Changing a nanobody against a DUF447 domain-containing protein

The target is a DUF447 domain-containing protein from unclassified Candidatus Bathyarchaeota.

Target sequence: MKLEDLGFSESTYGEVILTVSLGDAVNSAPMGILLHGGCRLRLKVYRTGKTYELIVEGAEDCVLNVTSDPLLFYNAIFKKDELSYCPAELVSSPRIRGCDAYVECFIRGLTHHESYISVLLEPVLVEAPDRTVRVYSRVGPAIIEALISYTRLSSSKEPRERERLMRKIRIFREIVYHSSRNPAFREVADDVLRRSERMLASRNTSPDKKGYYVDV

Starting nanobody, numbered sequentially rather than by an antibody scheme: QVQLVESGGGLVQAGGSLRLSCAASGFTVSDYVMHWYRQAPGKEREWVAAITPGDGRTHYADSVKGRFTISRDNAKNTVYLQMNSLKPEDTAVYYCNVKPKAAYGRSNSYWGQGTQVTVSS

The two are predicted to dock like this:
Amino acid sequence: MKLEDLGFSESTYGEVILTVSLGDAVNSAPMGILLHGGCRLRLKVYRTGKTYELIVEGAEDCVLNVTSDPLLFYNAIFKKDELSYCPAELVSSPRIRGCDAYVECFIRGLTHHESYISVLLEPVLVEAPDRTVRVYSRVGPAIIEALISYTRLSSSKEPRERERLMRKIRIFREIVYHSSRNPAFREVADDVLRRSERMLASRNTSPDKKGYYVDV
Amino acid sequence: QVQLVESGGGLVQAGGSLRLSCAASGFTVSDYVMHWYRQAPGKEREWVAAITPGDGRTHYADSVKGRFTISRDNAKNTVYLQMNSLKPEDTAVYYCNVKPKAAYGRSNSYWGQGTQVTVSS
């Protein structure tokens, strides 16, 4: 099974829970992952976290836990002791029980930057029993939320509500830009914003009081 | 002390076969995940295959699936890589590797010296 079949790409971050161990120490934390050179993965690891400490102290492997369960992401940040682990197949770092897929990796290289290290990973196992599983991406939800906000803007009459909806559209565009370099996604986000700005500029020319999504 | 010695490399024509051996000492090969890696000139070392402890489940890189077979002989404490349908892109130095569980601090990773495989077109 290829990394792309799980939804990893070179331009759009896939959001996972990364587990790293060194000796008896284990840490799990949410991380954004990019495909690198078709067969490897890379991520930024900021210098202030426990994951960073384990890696620079000599950890040689890790597990990418693929899940859409937001409670596992929450526990990885705030309730790490509530994560249950099981042994990985090929690496020393354990898996988080109950995830939808696993990518077991060796750490191949570190590139140091001022606030983070760029970590290069070599996958040695992709285990996805359900071939429909995809890594979580923020881009899709952000575009959909921007579109929903646009349709509500088209039927909104109150200036304060219209202002709130415009702020939401700008935020969702920022999320698209932070999570992906893909020009197709960025152009869509830009276009939603442009259409929203034009709508406000020409509000007296709107043919209806209601938008398509107001009644759905 | 842990030692790994690879052998069985050589020159072979495309479509041919070779069997690599990794003789291990200082540990029991069936107790650990055993790996094969390879490194082509000017390229980074890449993972090829693994065999798990105990029941010996096998795993392969996509580039070698269906052509290569990892196995072991516990009586000889030796791991093998049977390479069939060899291609020029399989040309590399092949390494055997084991990563025993680290006690405290840094993990230990042991490598053999490597054996050259050259596939001519």

All structures and outcomes here are computed predictions, and none has been measured in an experiment.

1. The starting nanobody is the first reference, and its T52, in CDR2, rests against target E89. Is a candidate with T to W's smaller aromatic relative, Y, at position 52 predicted to bind worse? Yes, far worse. No reliable bound arrangement emerges, perhaps because the ring needs more room than threonine occupies.

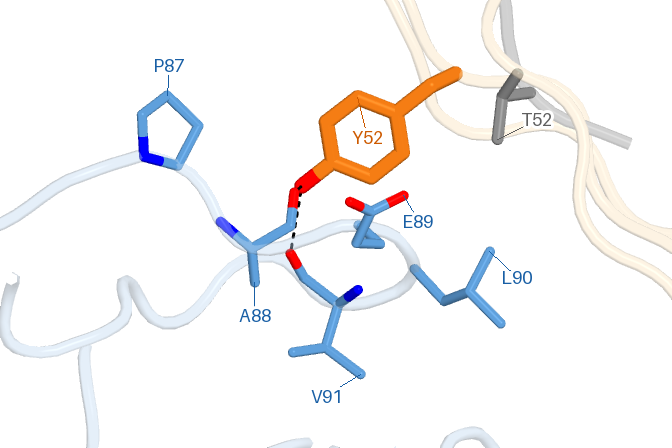
T to Y at position 52 near target E89 and L90, with the old side chain gray, the new one orange and target residues blue. In every panel, a dashed line is a polar contact in that particular model; the description keeps to bonds found in a majority of the models.

2. Binder R57 forms a salt bridge with target E89, binder K99 lies against target F106, and binder S107 grazes target L22 and E60. Does predicted binding improve with R to Y at position 57, K to I at 99 and S to D at 107? No, it declines sharply, and the binder cannot be placed with confidence. Losing the salt bridge may contribute, but the changes are not separated here.

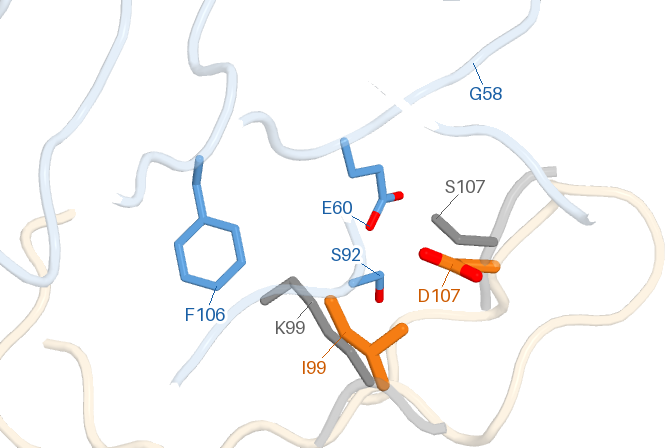
K to I at position 99 and S to D at 107, overlaid on the reference pose near target E60, S92 and F106.

3. Would T to L at position 52, the threonine beside target E89, strengthen the modelled grip? No, it weakens it, again leaving the placement uncertain. Both leucine and tyrosine are larger than threonine, which suggests that this position prefers a compact side chain.

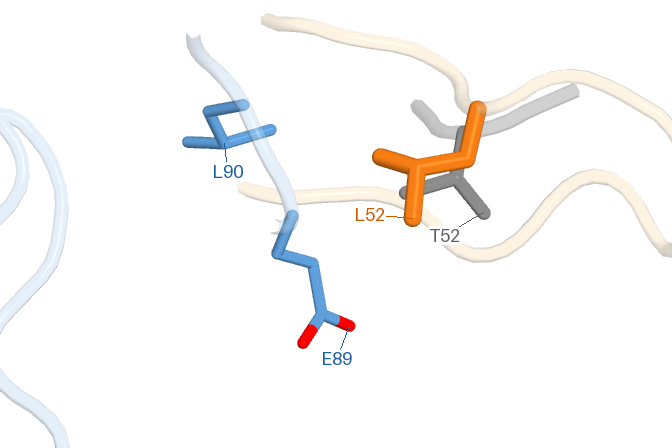
T to L at position 52, with target E89 and L90.

4. Binder S107 only brushes target L22 and E60. Is S to D at position 107, on its own, expected to bind worse than the reference? No, it is about equivalent, and the reference stays. The aspartate makes no lasting contact, so the decline in candidate 2 probably involves the changes at 57 or 99.

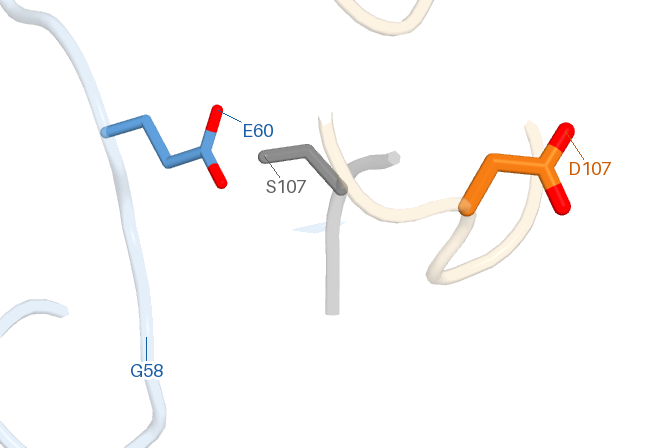
S to D at position 107, with target G58 and E60.

5. Binder A102, in CDR3, has no stable contact with the target. Does A to W at position 102 improve predicted binding? Yes, it improves, and this candidate becomes the reference. The tryptophan lies against target Y85, C86, P87 and P94, where its broad ring plausibly covers nonpolar surface beyond alanine's reach. Other contacts rearrange: binder H35 gains a hydrogen bond to the target L90 backbone and binder K99 a salt bridge to target E60, while some are lost, including that of binder A50 with target L90.

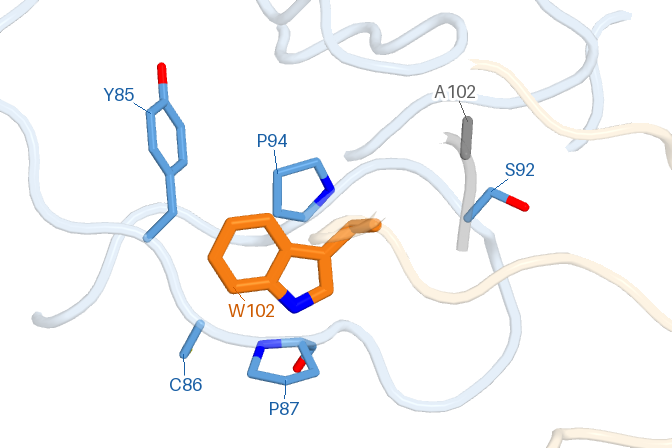
A to W at position 102 near target Y85, C86, P87 and P94, with the old binder overlaid on the new pose.

6. Binder K99 now pairs with target E60 and leans on target F106. Would K to R at position 99 strengthen the computed grip? Yes, it does, and the change is carried forward. Arginine keeps both interactions, and binder P100 settles against target S92. Its wider charged group may suit the acidic neighborhood, though such similar contacts leave the gain partly unexplained.

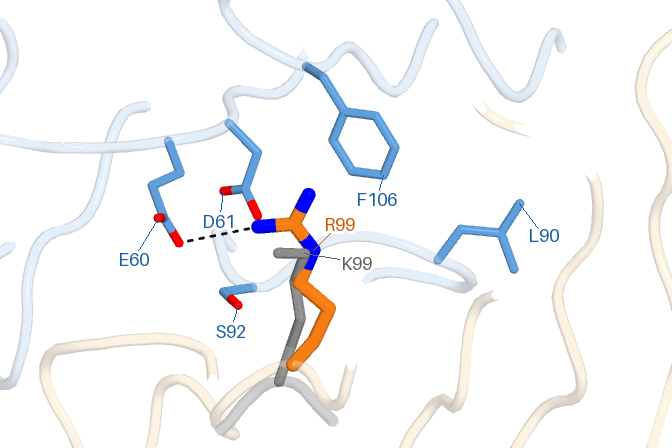
K to R at position 99, with target E60, D61, S92 and F106.

7. Binder H35, in CDR1, hydrogen-bonds to the target L90 backbone and touches target L90 and F106. Is H to Y at position 35 predicted to bind worse than the reference? Yes, much worse, with no dependable pose. The longer tyrosine probably cannot reproduce histidine's hydrogen bond in the same space.

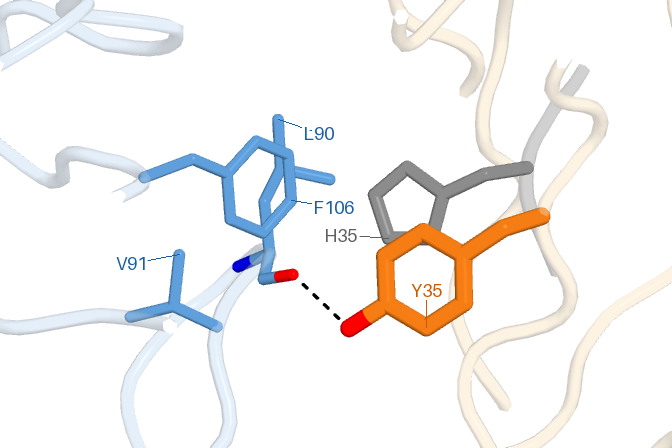
H to Y at position 35, with target L90, V91 and F106.

8. Binder P100 touches target S92 and hydrogen-bonds to it through its own backbone, while binder A103 and N108 have no regular partners. Does predicted binding improve with P to G at position 100, A to V at 103 and N to F at 108? Yes, greatly, and all three changes enter the reference. G100 keeps the backbone bond, V103 meets target C86 and P87, and F108 just skims target S92. Binder K101 gains a hydrogen bond to the target A88 backbone, and binder R99 and W102 add packing against target E60 and S21, respectively. Glycine may let the loop settle while valine adds nonpolar contact, but no single change can take the credit.

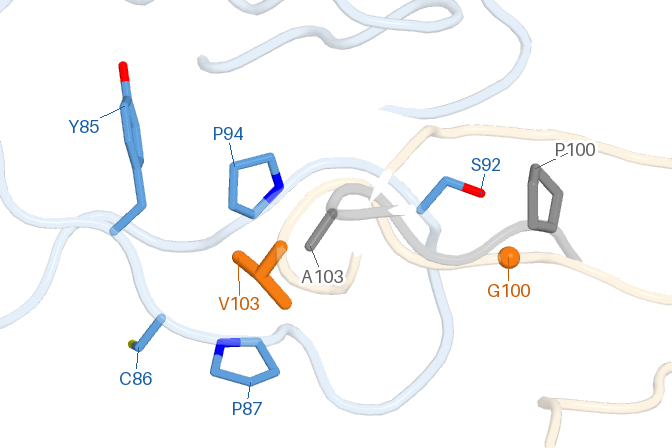
A to V at position 103 and P to G at 100, with target C86, P87 and S92.

9. Binder T52 touches target E89, while binder K101 and S109 hydrogen-bond to the target's A88 backbone and E60, respectively. Would T to I at position 52, K to H at 101 and S to D at 109 strengthen the modelled grip? No, they weaken it severely. I52 still touches target E89, but H101 makes only glancing contacts, and binder V33 and H35 lose their packing against target L90. D109 puts a negative charge beside target E60, so repulsion is one plausible contributor.

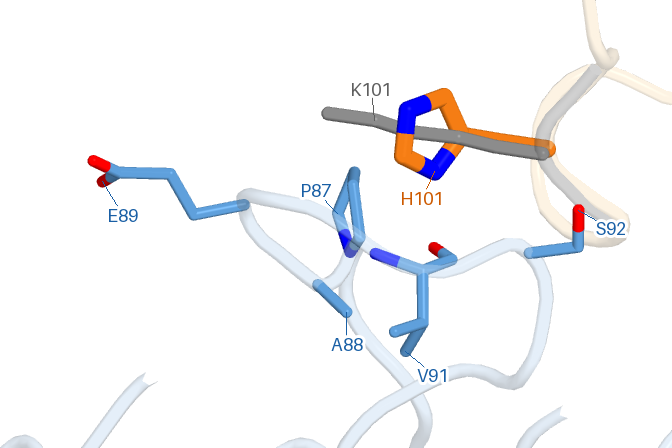
K to H at position 101, with target P87, A88, E89 and S92.

10. Binder V33 touches target L90, and binder R57 pairs with target E89. Binder W102 now lies among target S21, D24, V26, Y85 and P94, hydrogen-bonding to the backbone of target D24 and S92. Is a candidate with V to K at position 33, R to Y at 57 and W to H at 102 expected to bind worse? Yes, far worse, and no convincing complex appears. A charge beside leucine, a lost salt bridge and a smaller ring could each be responsible.

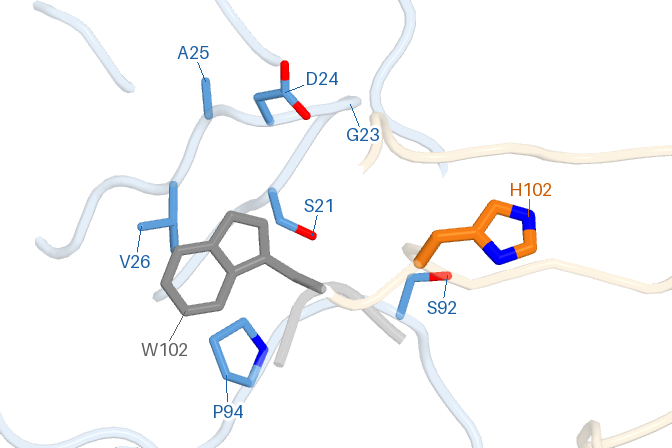
W to H at position 102, overlaid on the reference pose near target S21, D24, V26 and P94.

11. Binder K101 hydrogen-bonds to the target A88 backbone. Does K to L at position 101 improve computed binding? No, it declines steeply. Leucine finds no lasting partner, and binder H35 loses its hold on target L90, although binder W102 gains contact with target G23. Lysine's polar tip seems to secure the loop in a way a hydrocarbon cannot.

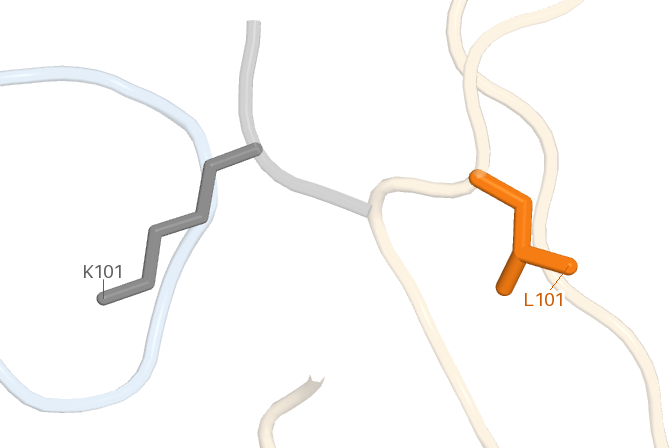
K to L at position 101, with the old binder overlaid on the new pose and no target residue near enough to draw.

12. Binder A50, in CDR2, is back against target L90 in the reference. Would A to I at position 50 strengthen the predicted grip? No, it weakens it greatly, and the pose becomes unreliable. Isoleucine suits a leucine neighbor chemically, so the likely problem is lack of room.

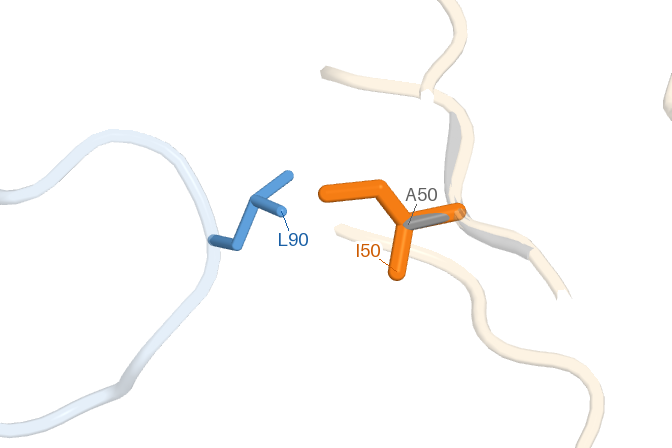
A to I at position 50, overlaid on the reference pose beside target L90.

13. Binder W102 spans the target loops around D24 and P94, binder V103 touches target C86 and P87, and binder S107 now lies along target S21 to G23, hydrogen-bonding to both ends. Is a candidate with W to Y at position 102, V to M at 103 and S to V at 107 predicted to bind worse? Yes, much worse. The pose shifts, Y102 and M103 hold no steady contacts, and V107 only grazes target E60 and S92. Together the replacements appear to spoil the fit of CDR3.

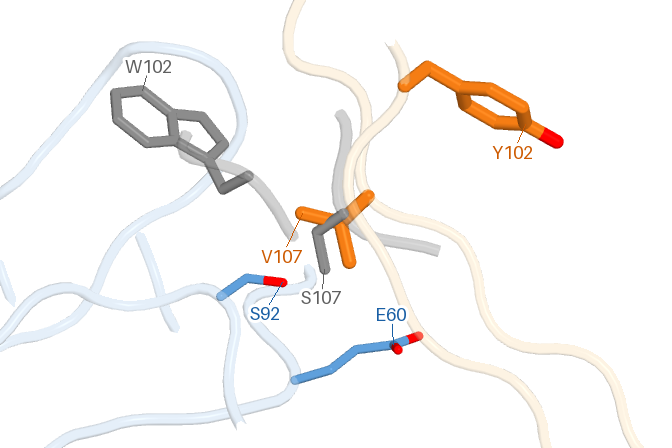
W to Y at position 102 and S to V at 107 near target E60 and S92, with the old binder overlaid on the new pose.

14. Binder V103 sits against target C86 and P87. Does V to F at position 103 improve modelled binding? No, it falls a long way. Phenylalanine makes no stable contact, and binder K101 loses its bond to target A88. The ring is probably too bulky to sit where valine does without displacing its neighbors.

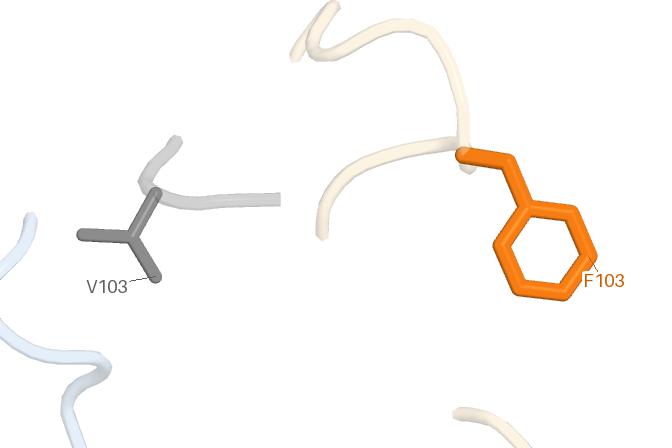
V to F at position 103, with the old binder overlaid on the new pose and no target residue within drawing range.

15. Binder W102 contacts target S21, D24, V26, Y85, S92 and P94. Would W to G at position 102 strengthen the expected grip? No, it weakens it drastically. Glycine keeps none of these contacts, and binder K101 and V103 let go of target A88 and P87, respectively. This isolated change suggests that tryptophan anchors the surrounding loop.

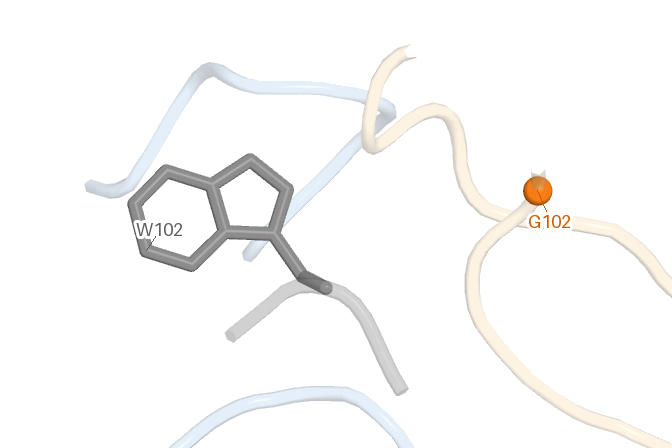
W to G at position 102, with the old binder overlaid on the new pose and no target residue close enough to show.

16. Binder H35 engages target L90 and F106, binder W102 bridges the target loops, and binder S107 hydrogen-bonds to target S21 and G23. Is a candidate with H to V at position 35, W to M at 102 and S to V at 107 predicted to bind worse? Yes, far worse, with no trustworthy placement. Each change removes a side-chain hydrogen-bond donor, which may matter, though their shares are unknown.

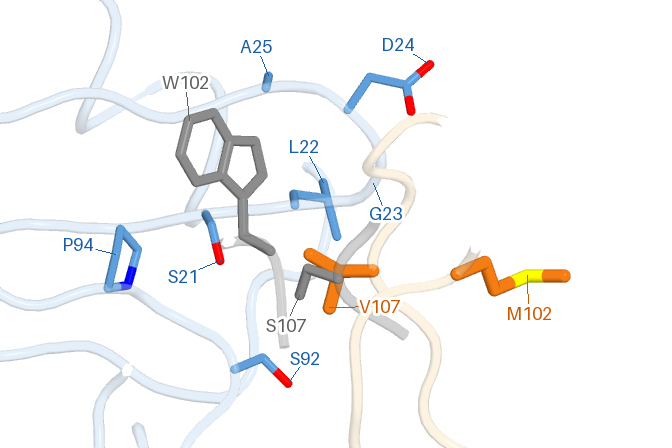
W to M at position 102 and S to V at 107, overlaid on the reference pose near target S21, G23, D24 and P94.

The best design overall is candidate 8, predicted to bind far better than the start and with a confidently modelled interface. It carries K to R at position 99, P to G at 100, A to W at 102, A to V at 103 and N to F at 108.

Final sequence: QVQLVESGGGLVQAGGSLRLSCAASGFTVSDYVMHWYRQAPGKEREWVAAITPGDGRTHYADSVKGRFTISRDNAKNTVYLQMNSLKPEDTAVYYCNVRGKWVYGRSFSYWGQGTQVTVSS

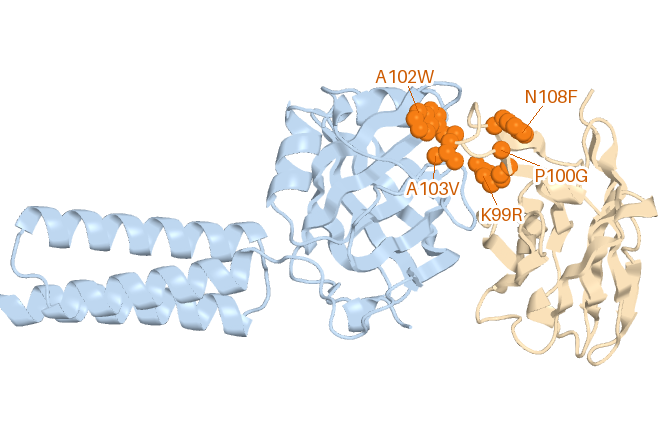
The whole final complex, with the target pale blue, the binder pale orange and the side chains that differ from the start as orange spheres.

Against this target, the predictions favor a CDR3 anchored by tryptophan at 102, reaching between the target loops around D24 and Y85 to P94. They favor arginine at 99 facing target E60, D61 and F106, lysine at 101 reaching the target A88 backbone, and a modest nonpolar side chain at 103 against target C86 and P87. Binder G100, V103 and F108 are supported as a gain only together. Serines at 107 and 109 supply hydrogen bonds in the final model.

Outside CDR3, the predictions favor keeping binder V33, H35 and a small A50 around target L90, with compact T52 and positive R57 at target E89. Binder Y37, E44, R45, W47 and H59 also contact the target, but no candidate varies them. The computed outcomes argue against extra bulk at 35, 50 or 52, a large ring at 103, and removing the polar tip at 101 or the tryptophan at 102. More tentatively, they argue against a negative charge at 109, beside target E60.